Nanobody mutations against an ATP synthase delta/epsilon domain protein

The target is the ATP synthase F1 complex delta/epsilon subunit N-terminal domain-containing protein from unclassified Candidatus Saccharibacteria.

Target sequence: MRPTKTIGVKIYSPSKVYFDGQALTFSAVNDTGPFDILPRHKNFMSLLRPCNIRIRKPDNLEFVLPISRGVLHVKQDKVTVFLDI

Starting nanobody, numbered sequentially along the chain: QVQLVESGGGSVQAGGSLRLSCVASGDTSGINTVGWFRQAPGKEREGVAALAIDVDKTYYADSVKGRFTVSLDNAKNTVYLQMNSLKPEDTALYYCAATDYSGVNLLAEEEYDYWGQGTQVTVSA

The predicted pose of the binder on its target:
Amino acid sequence: MRPTKTIGVKIYSPSKVYFDGQALTFSAVNDTGPFDILPRHKNFMSLLRPCNIRIRKPDNLEFVLPISRGVLHVKQDKVTVFLDI
Amino acid sequence: QVQLVESGGGSVQAGGSLRLSCVASGDTSGINTVGWFRQAPGKEREGVAALAIDVDKTYYADSVKGRFTVSLDNAKNTVYLQMNSLKPEDTALYYCAATDYSGVNLLAEEEYDYWGQGTQVTVSA
Repeated sequence: MRPTKTIGVKIYSPSKVYFDGQALTFSAVNDTGPFDILPRHKNFMSLLRPCNIRIRKPDNLEFVLPISRGVLHVKQDKVTVFLDI
Repeated sequence: QVQLVESGGGSVQAGGSLRLSCVASGDTSGINTVGWFRQAPGKEREGVAALAIDVDKTYYADSVKGRFTVSLDNAKNTVYLQMNSLKPEDTALYYCAATDYSGVNLLAEEEYDYWGQGTQVTVSA
């Protein structure tokens, strides 16, 4: 049985860091609809539409951040979101 | 190398239930995602259900939500698809699939590297 894996998530704008930590899942919305980023995700870039970003943390508590738009980048279990709030 | 073998298909009347099994063998330690697909005659193969193993999260096609349940028995290296309230429209060849990593759409067949041979499910009116 494999150990549970996490992804690193950083959400920021030019003036503020909104989240910087580990997550079990990251959820958001793009032009194709709702989607999730999970551990061992393929490389991916996307424009985000207005949504509530939802992050399930390793303690199973949820962090929620309402956004208007942003740019998401996923590589090597790291999720980076740059916001234009 | 990963080998997948489906079983449990058969004929059933509408409203009935079947449970499909998919036994994985070979080097399964890297498998992160498993999925079930189906192909009716003359139609494109479509994703039915998927399980992201590390986070125990499931995904279902709208056409089967509430009726189908995907699950995993780690001790047996076996993935199940419980199909309830079956309809004639569920008649298809059902495939098990697996891959080492996840993508954005776990119901897309392009995300999967390993495939079984399929097991037939026929639902009569």

All structures and binding effects described here are computed predictions, not measurements.

1. Introduce Y101→L and V104→I into the binder's CDR3 and what you get is an improvement in predicted binding. The starting design has no reliable pose, whereas the mutant rests L101 against target R40 and K42, and I104 against target F35 and F44. Leucine plausibly suits the hydrocarbon stems of the basic residues, and isoleucine the aromatic rings, but neither is tested alone. This mutant becomes the template, the best design so far, on which further mutations are made.

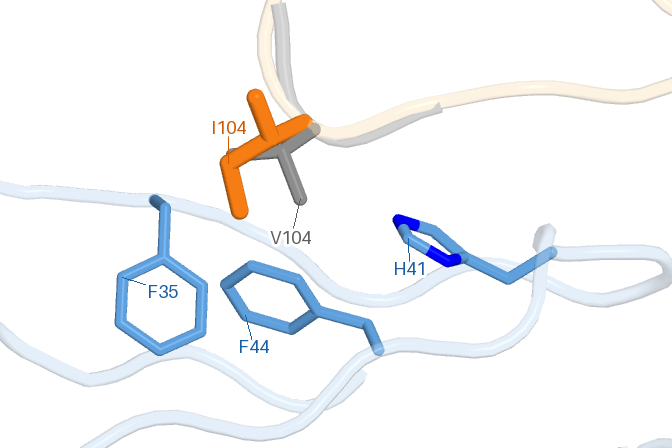
V104→I beside target F35, H41 and F44, with the old side chain gray, the new one orange and target residues blue. Dashes in these pictures mark polar contacts in a single prediction; the text follows the consensus of the predictions, so the two can differ.

2. The G30→S, T99→P, S102→K variant gains predicted affinity. K102 keeps the backbone pairing with target R40 and K42, adds packing against L38 and H41, and hydrogen-bonds to the P39 backbone. Binder position 30 still bonds to target R40, and 99 still has no lasting contact. The gains at 102 may outweigh losses elsewhere, including the salt bridge from binder D54 to target R2. All three mutations enter the template.

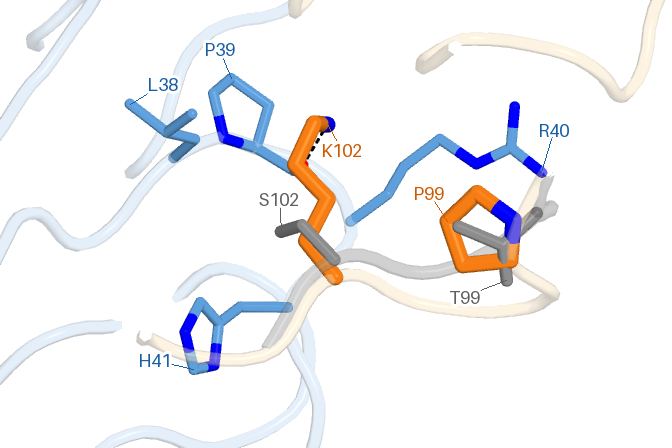
S102→K and T99→P, shown with target L38, P39, R40 and H41.

3. The binder is modified through S29→D, D54→T and G103→D, and its predicted affinity falls sharply. The old residues only graze the target: S29 at R2 and R40, D54 around K5 and P39, and G103 at H41 and K42. The mutant cannot be placed reliably, and such light contacts do not reveal why. The template stays.

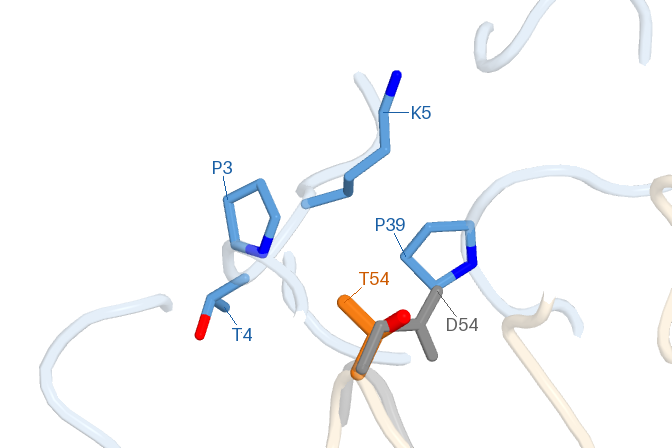
D54→T laid onto the template's pose, with target P3, T4, K5 and P39.

4. Introduce D54→N and E111→M and the result is a steep decline in modelled binding. No dependable pose remains, and the template is kept. Both mutations remove a negative charge near basic target residues, and methionine cannot reproduce the salt bridge from E111 to target K42, so lost charge pairing is a plausible cause.

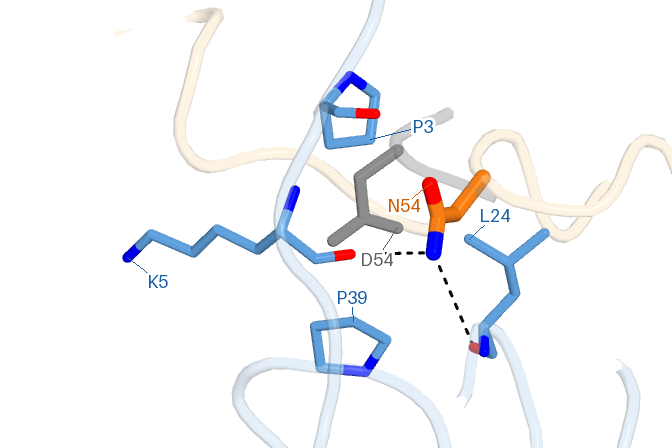
D54→N near target P3, K5, L24 and P39.

5. The I31→Y, V55→E variant loses much of its predicted affinity and is dropped. In the template, I31 lies against target R2, and V55 in CDR2 nestles among target L24, T25, L38 and P39. A charge in that largely nonpolar patch could explain why the mutant has no settled pose, though the bulky tyrosine may contribute.

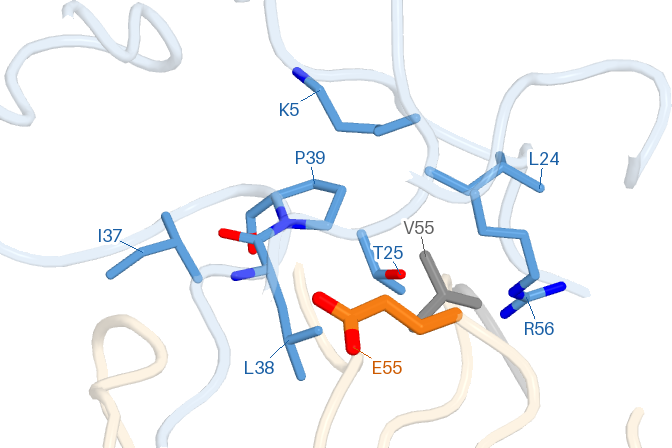
V55→E laid onto the template's pose, among target L24, T25, L38, P39 and R56.

6. With D100→T and A108→G in CDR3, the binder's computed affinity rises. D100 only brushes target R40, T100 makes no lasting contact, and position 108 makes none before or after. The contacts do not explain the gain. Both mutations join the template.

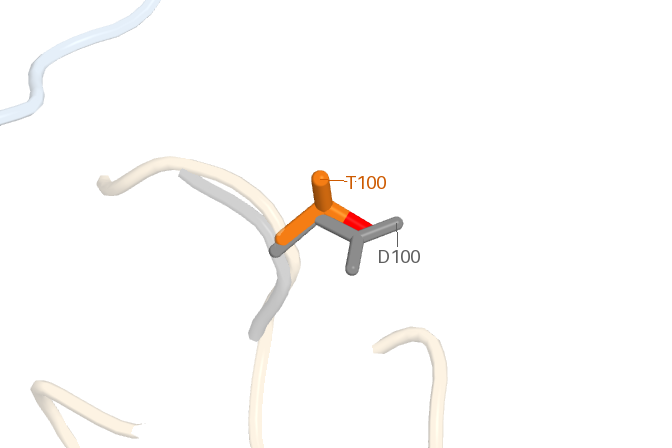
D100→T, with no target residue close enough to be drawn.

7. Introduce D54→K and G103→Q and you get a large decline in predicted binding. Lysine reverses the charge beside target K5 and R40, while glutamine adds bulk where glycine skims target H41 and K42. Repulsion and crowding are both possible, but there is no trustworthy pose to check. The template is unchanged.

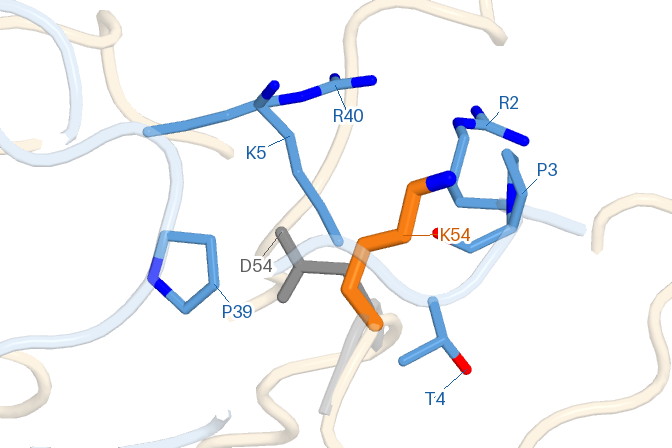
D54→K laid onto the template's pose, near target R2, K5, P39 and R40.

8. The D54→E, V55→I variant is predicted to lose a great deal of affinity and is set aside. Each mutation preserves the chemistry and adds just one carbon, yet the pose becomes uncertain. This suggests that CDR2 has little spare room where it meets target K5, L24, T25 and P39.

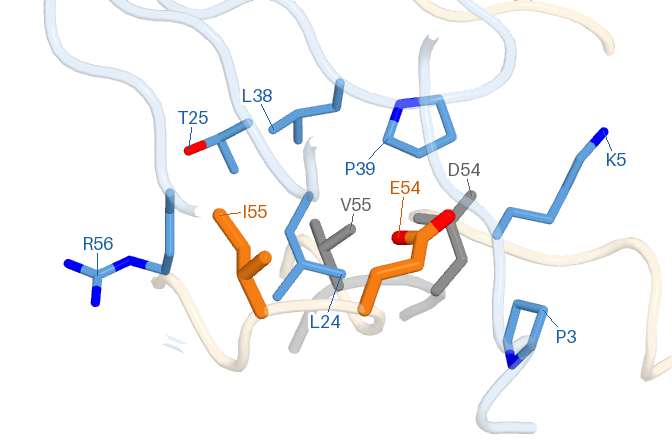
V55→I and D54→E with target K5, L24, T25, L38 and P39.

9. The binder takes S29→P and I104→S, and its expected affinity falls steeply. Small, polar serine is a poor substitute for isoleucine against target F35 and F44. Proline may also distort CDR1, where S29 lightly touches target R40. No convincing pose emerges, and the template stands.

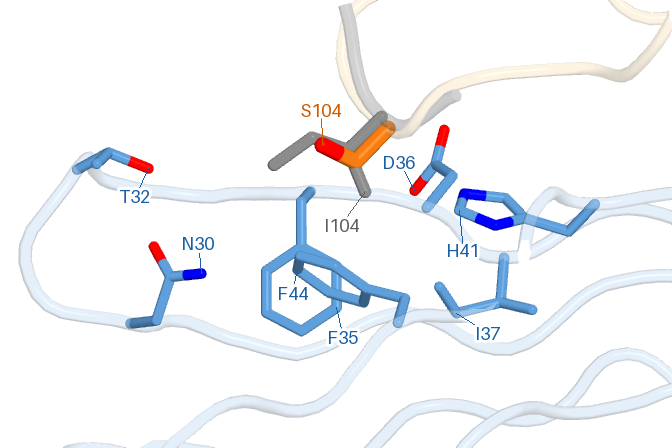
I104→S near target F35, H41 and F44.

10. Introduce S30→T, A52→L and I104→S and modelled binding declines heavily. Binder S30 and A52 only skim target R40 and L38, respectively. As in mutant 9, the pose is unresolved, which points toward the shared loss of I104 from the aromatic patch without isolating it. None of the three is kept.

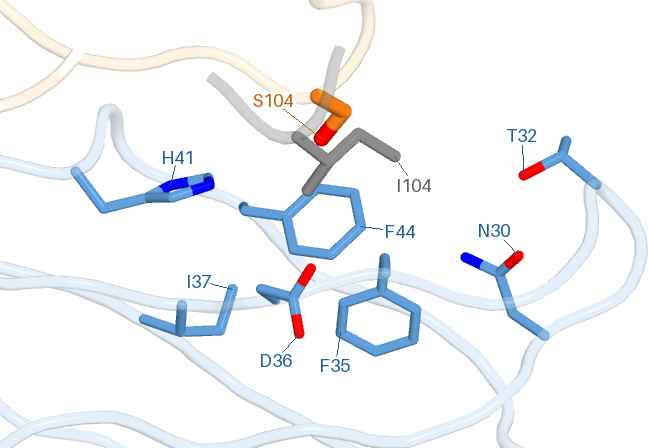
I104→S with target N30, T32, F35 and F44.

11. The Y59→F, L101→I variant suffers a large loss of predicted affinity. Phenylalanine lacks the hydroxyl with which Y59 presumably makes its hydrogen bond to target D36. Isoleucine branches closer to the backbone than leucine and may fit less well against target R40 and K42. Either change could account for the lack of a reliable pose, and the template remains.

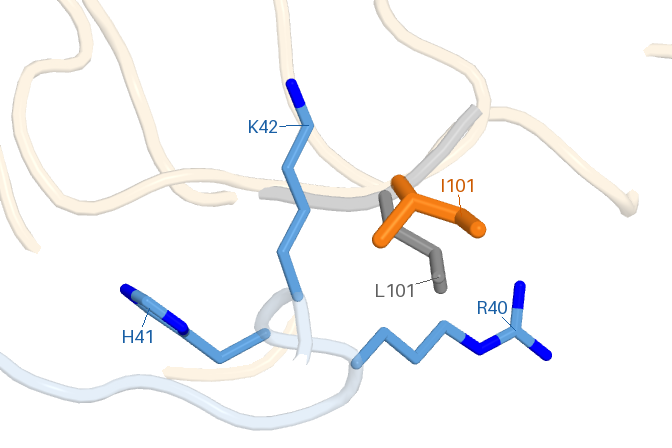
L101→I beside target R40, H41 and K42.

12. The binder is modified through T33→I, K102→S and L106→I, and its predicted affinity rises. The restored S102 gives up packing on target L38, but hydrogen-bonds to the backbone of R40 as well as P39 and keeps the backbone pairing. Binder I33 and I106 both graze target L38. Elsewhere, some packing is lost, while binder D54 regains its salt bridge to target R2 and binder N32 its bond to the target's P39 backbone. This polar network may underlie the gain, and the mutant becomes the template.

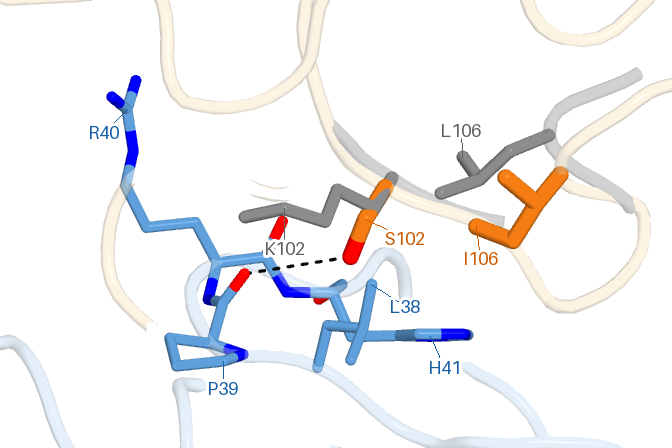
K102→S and L106→I with target L38, P39, R40 and H41.

13. Introduce D54→S, L101→V and G103→R and what follows is a severe decline in computed binding. Serine cannot form D54's salt bridge to target R2, valine shortens the side chain lying on target R40 and K42, and arginine brings positive charge near that same lysine. The mutant has no clear pose to distinguish these possible causes and is discarded.

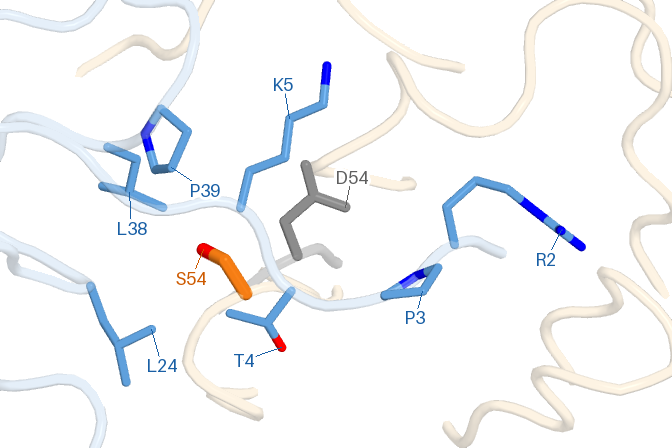
D54→S near target R2, K5 and P39.

14. The T28→W, I106→V variant keeps about the same predicted affinity. In CDR1, a glancing contact with target R2 becomes a hydrogen bond from the W28 backbone, with no packing by the ring. V106 brushes target L38 just as I106 does. Both side chains appear peripheral, and the template is retained.

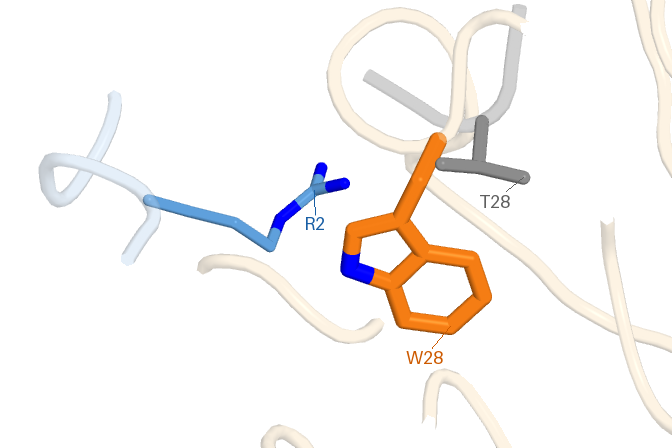
T28→W beside target R2.

15. With N32→D, L101→Y and I106→P, the binder's modelled affinity falls. D32 trades a hydrogen bond to the target's P39 backbone for salt bridges to R2, K5 and R40. Y101 lies on target K42 but no longer on R40, and P106 loses touch with target L38. The new charge pairs apparently do not make up for the lost contacts or for proline's constraint on CDR3. The template stays.

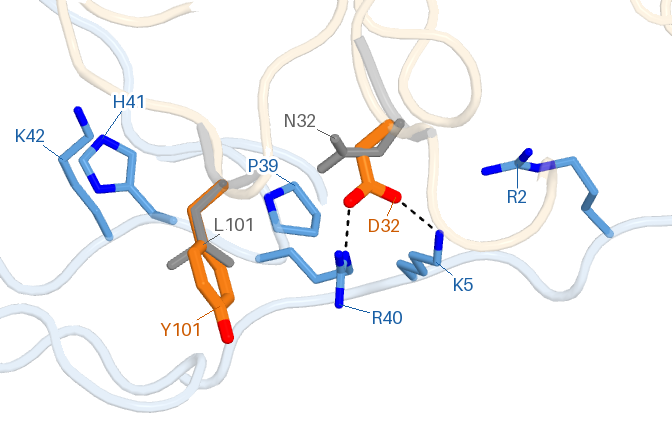
N32→D and L101→Y with target R2, K5, P39, R40 and K42.

16. Introduce D54→Y, L101→V and I106→F and you get far weaker predicted binding. Like mutant 13, this one removes the acid paired with target R2, shortens binder residue 101 and has no dependable pose. The added rings may also crowd the interface. The mutations are not carried forward.

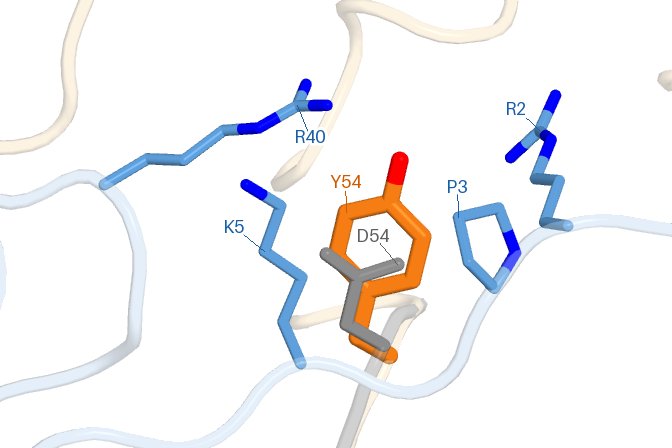
D54→Y near target R2, P3, K5 and R40.

17. The I33→P, S102→R, I106→W variant loses substantial predicted affinity. It still has a defined pose, with R102 and W106 both pressing on target L38. However, binder S30 and N32 lose their hydrogen bonds to target R40 and P39, and binder D54 its salt bridge to target R2. Extra packing seems not to compensate. Mutant 2 improves despite similar losses, so strain from proline or the larger side chains may also matter. The template is kept.

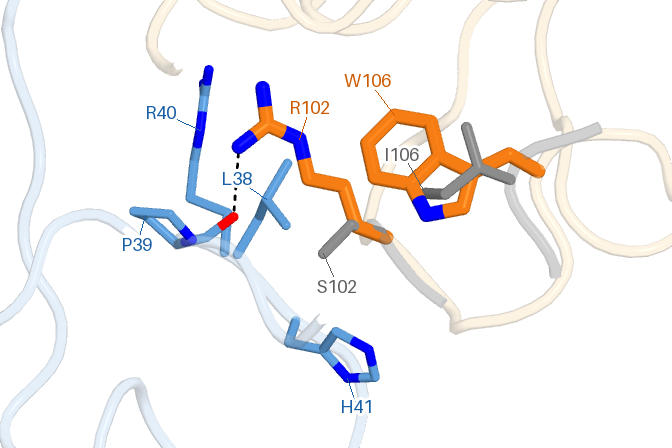
S102→R and I106→W with target L38, P39, R40 and H41.

The best design overall is mutant 12, which has a confidently modelled interface and is predicted to bind far better than the starting nanobody. It carries G30→S, T33→I, T99→P, D100→T, Y101→L, V104→I, L106→I and A108→G, with position 102 back at its original serine.

Final sequence: QVQLVESGGGSVQAGGSLRLSCVASGDTSSINIVGWFRQAPGKEREGVAALAIDVDKTYYADSVKGRFTVSLDNAKNTVYLQMNSLKPEDTALYYCAAPTLSGINILGEEEYDYWGQGTQVTVSA

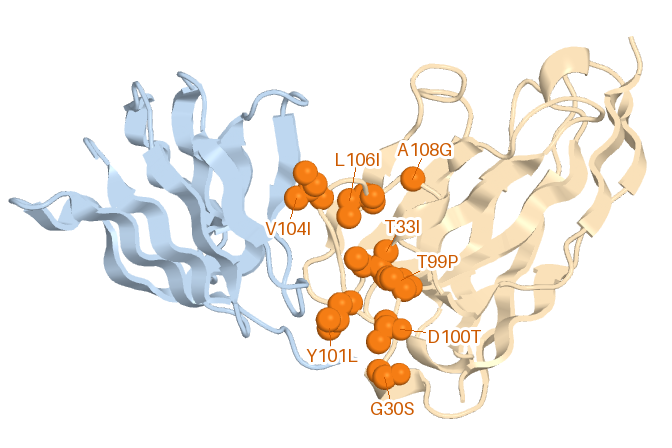
The whole final complex, with the target pale blue, the binder pale orange and side chains that differ from the start as orange spheres.

For this target, the predictions favor a CDR3 that pairs its backbone with the target loop from P39 to K42. Serine at binder position 102 adds hydrogen bonds there, though lysine is also accommodated. On either side, they favor aliphatic packing, with L101 against target R40 and K42, and I104 against target F35 and F44.

In CDR2, the favored design sets a compact, nonpolar V55 against target L24, T25 and P39, and offers target D36 a positive charge from K57 and a hydrogen bond from Y59. The binder's acidic D54 and E111 pair with target R2 and K42. CDR1 holds target R2 and R40 through the backbone of residues 29 to 31, while its N32 bonds to the target's P39 backbone.

The predictions disfavor replacing binder D54, enlarging or charging V55, giving G103 a side chain, shrinking I104 to serine, or exchanging L101 for isoleucine, valine or tyrosine. They also argue for keeping the Y59 hydroxyl and the E111 charge. Each of these cautions comes from mutations made in combination, so the contribution of any single one remains an inference.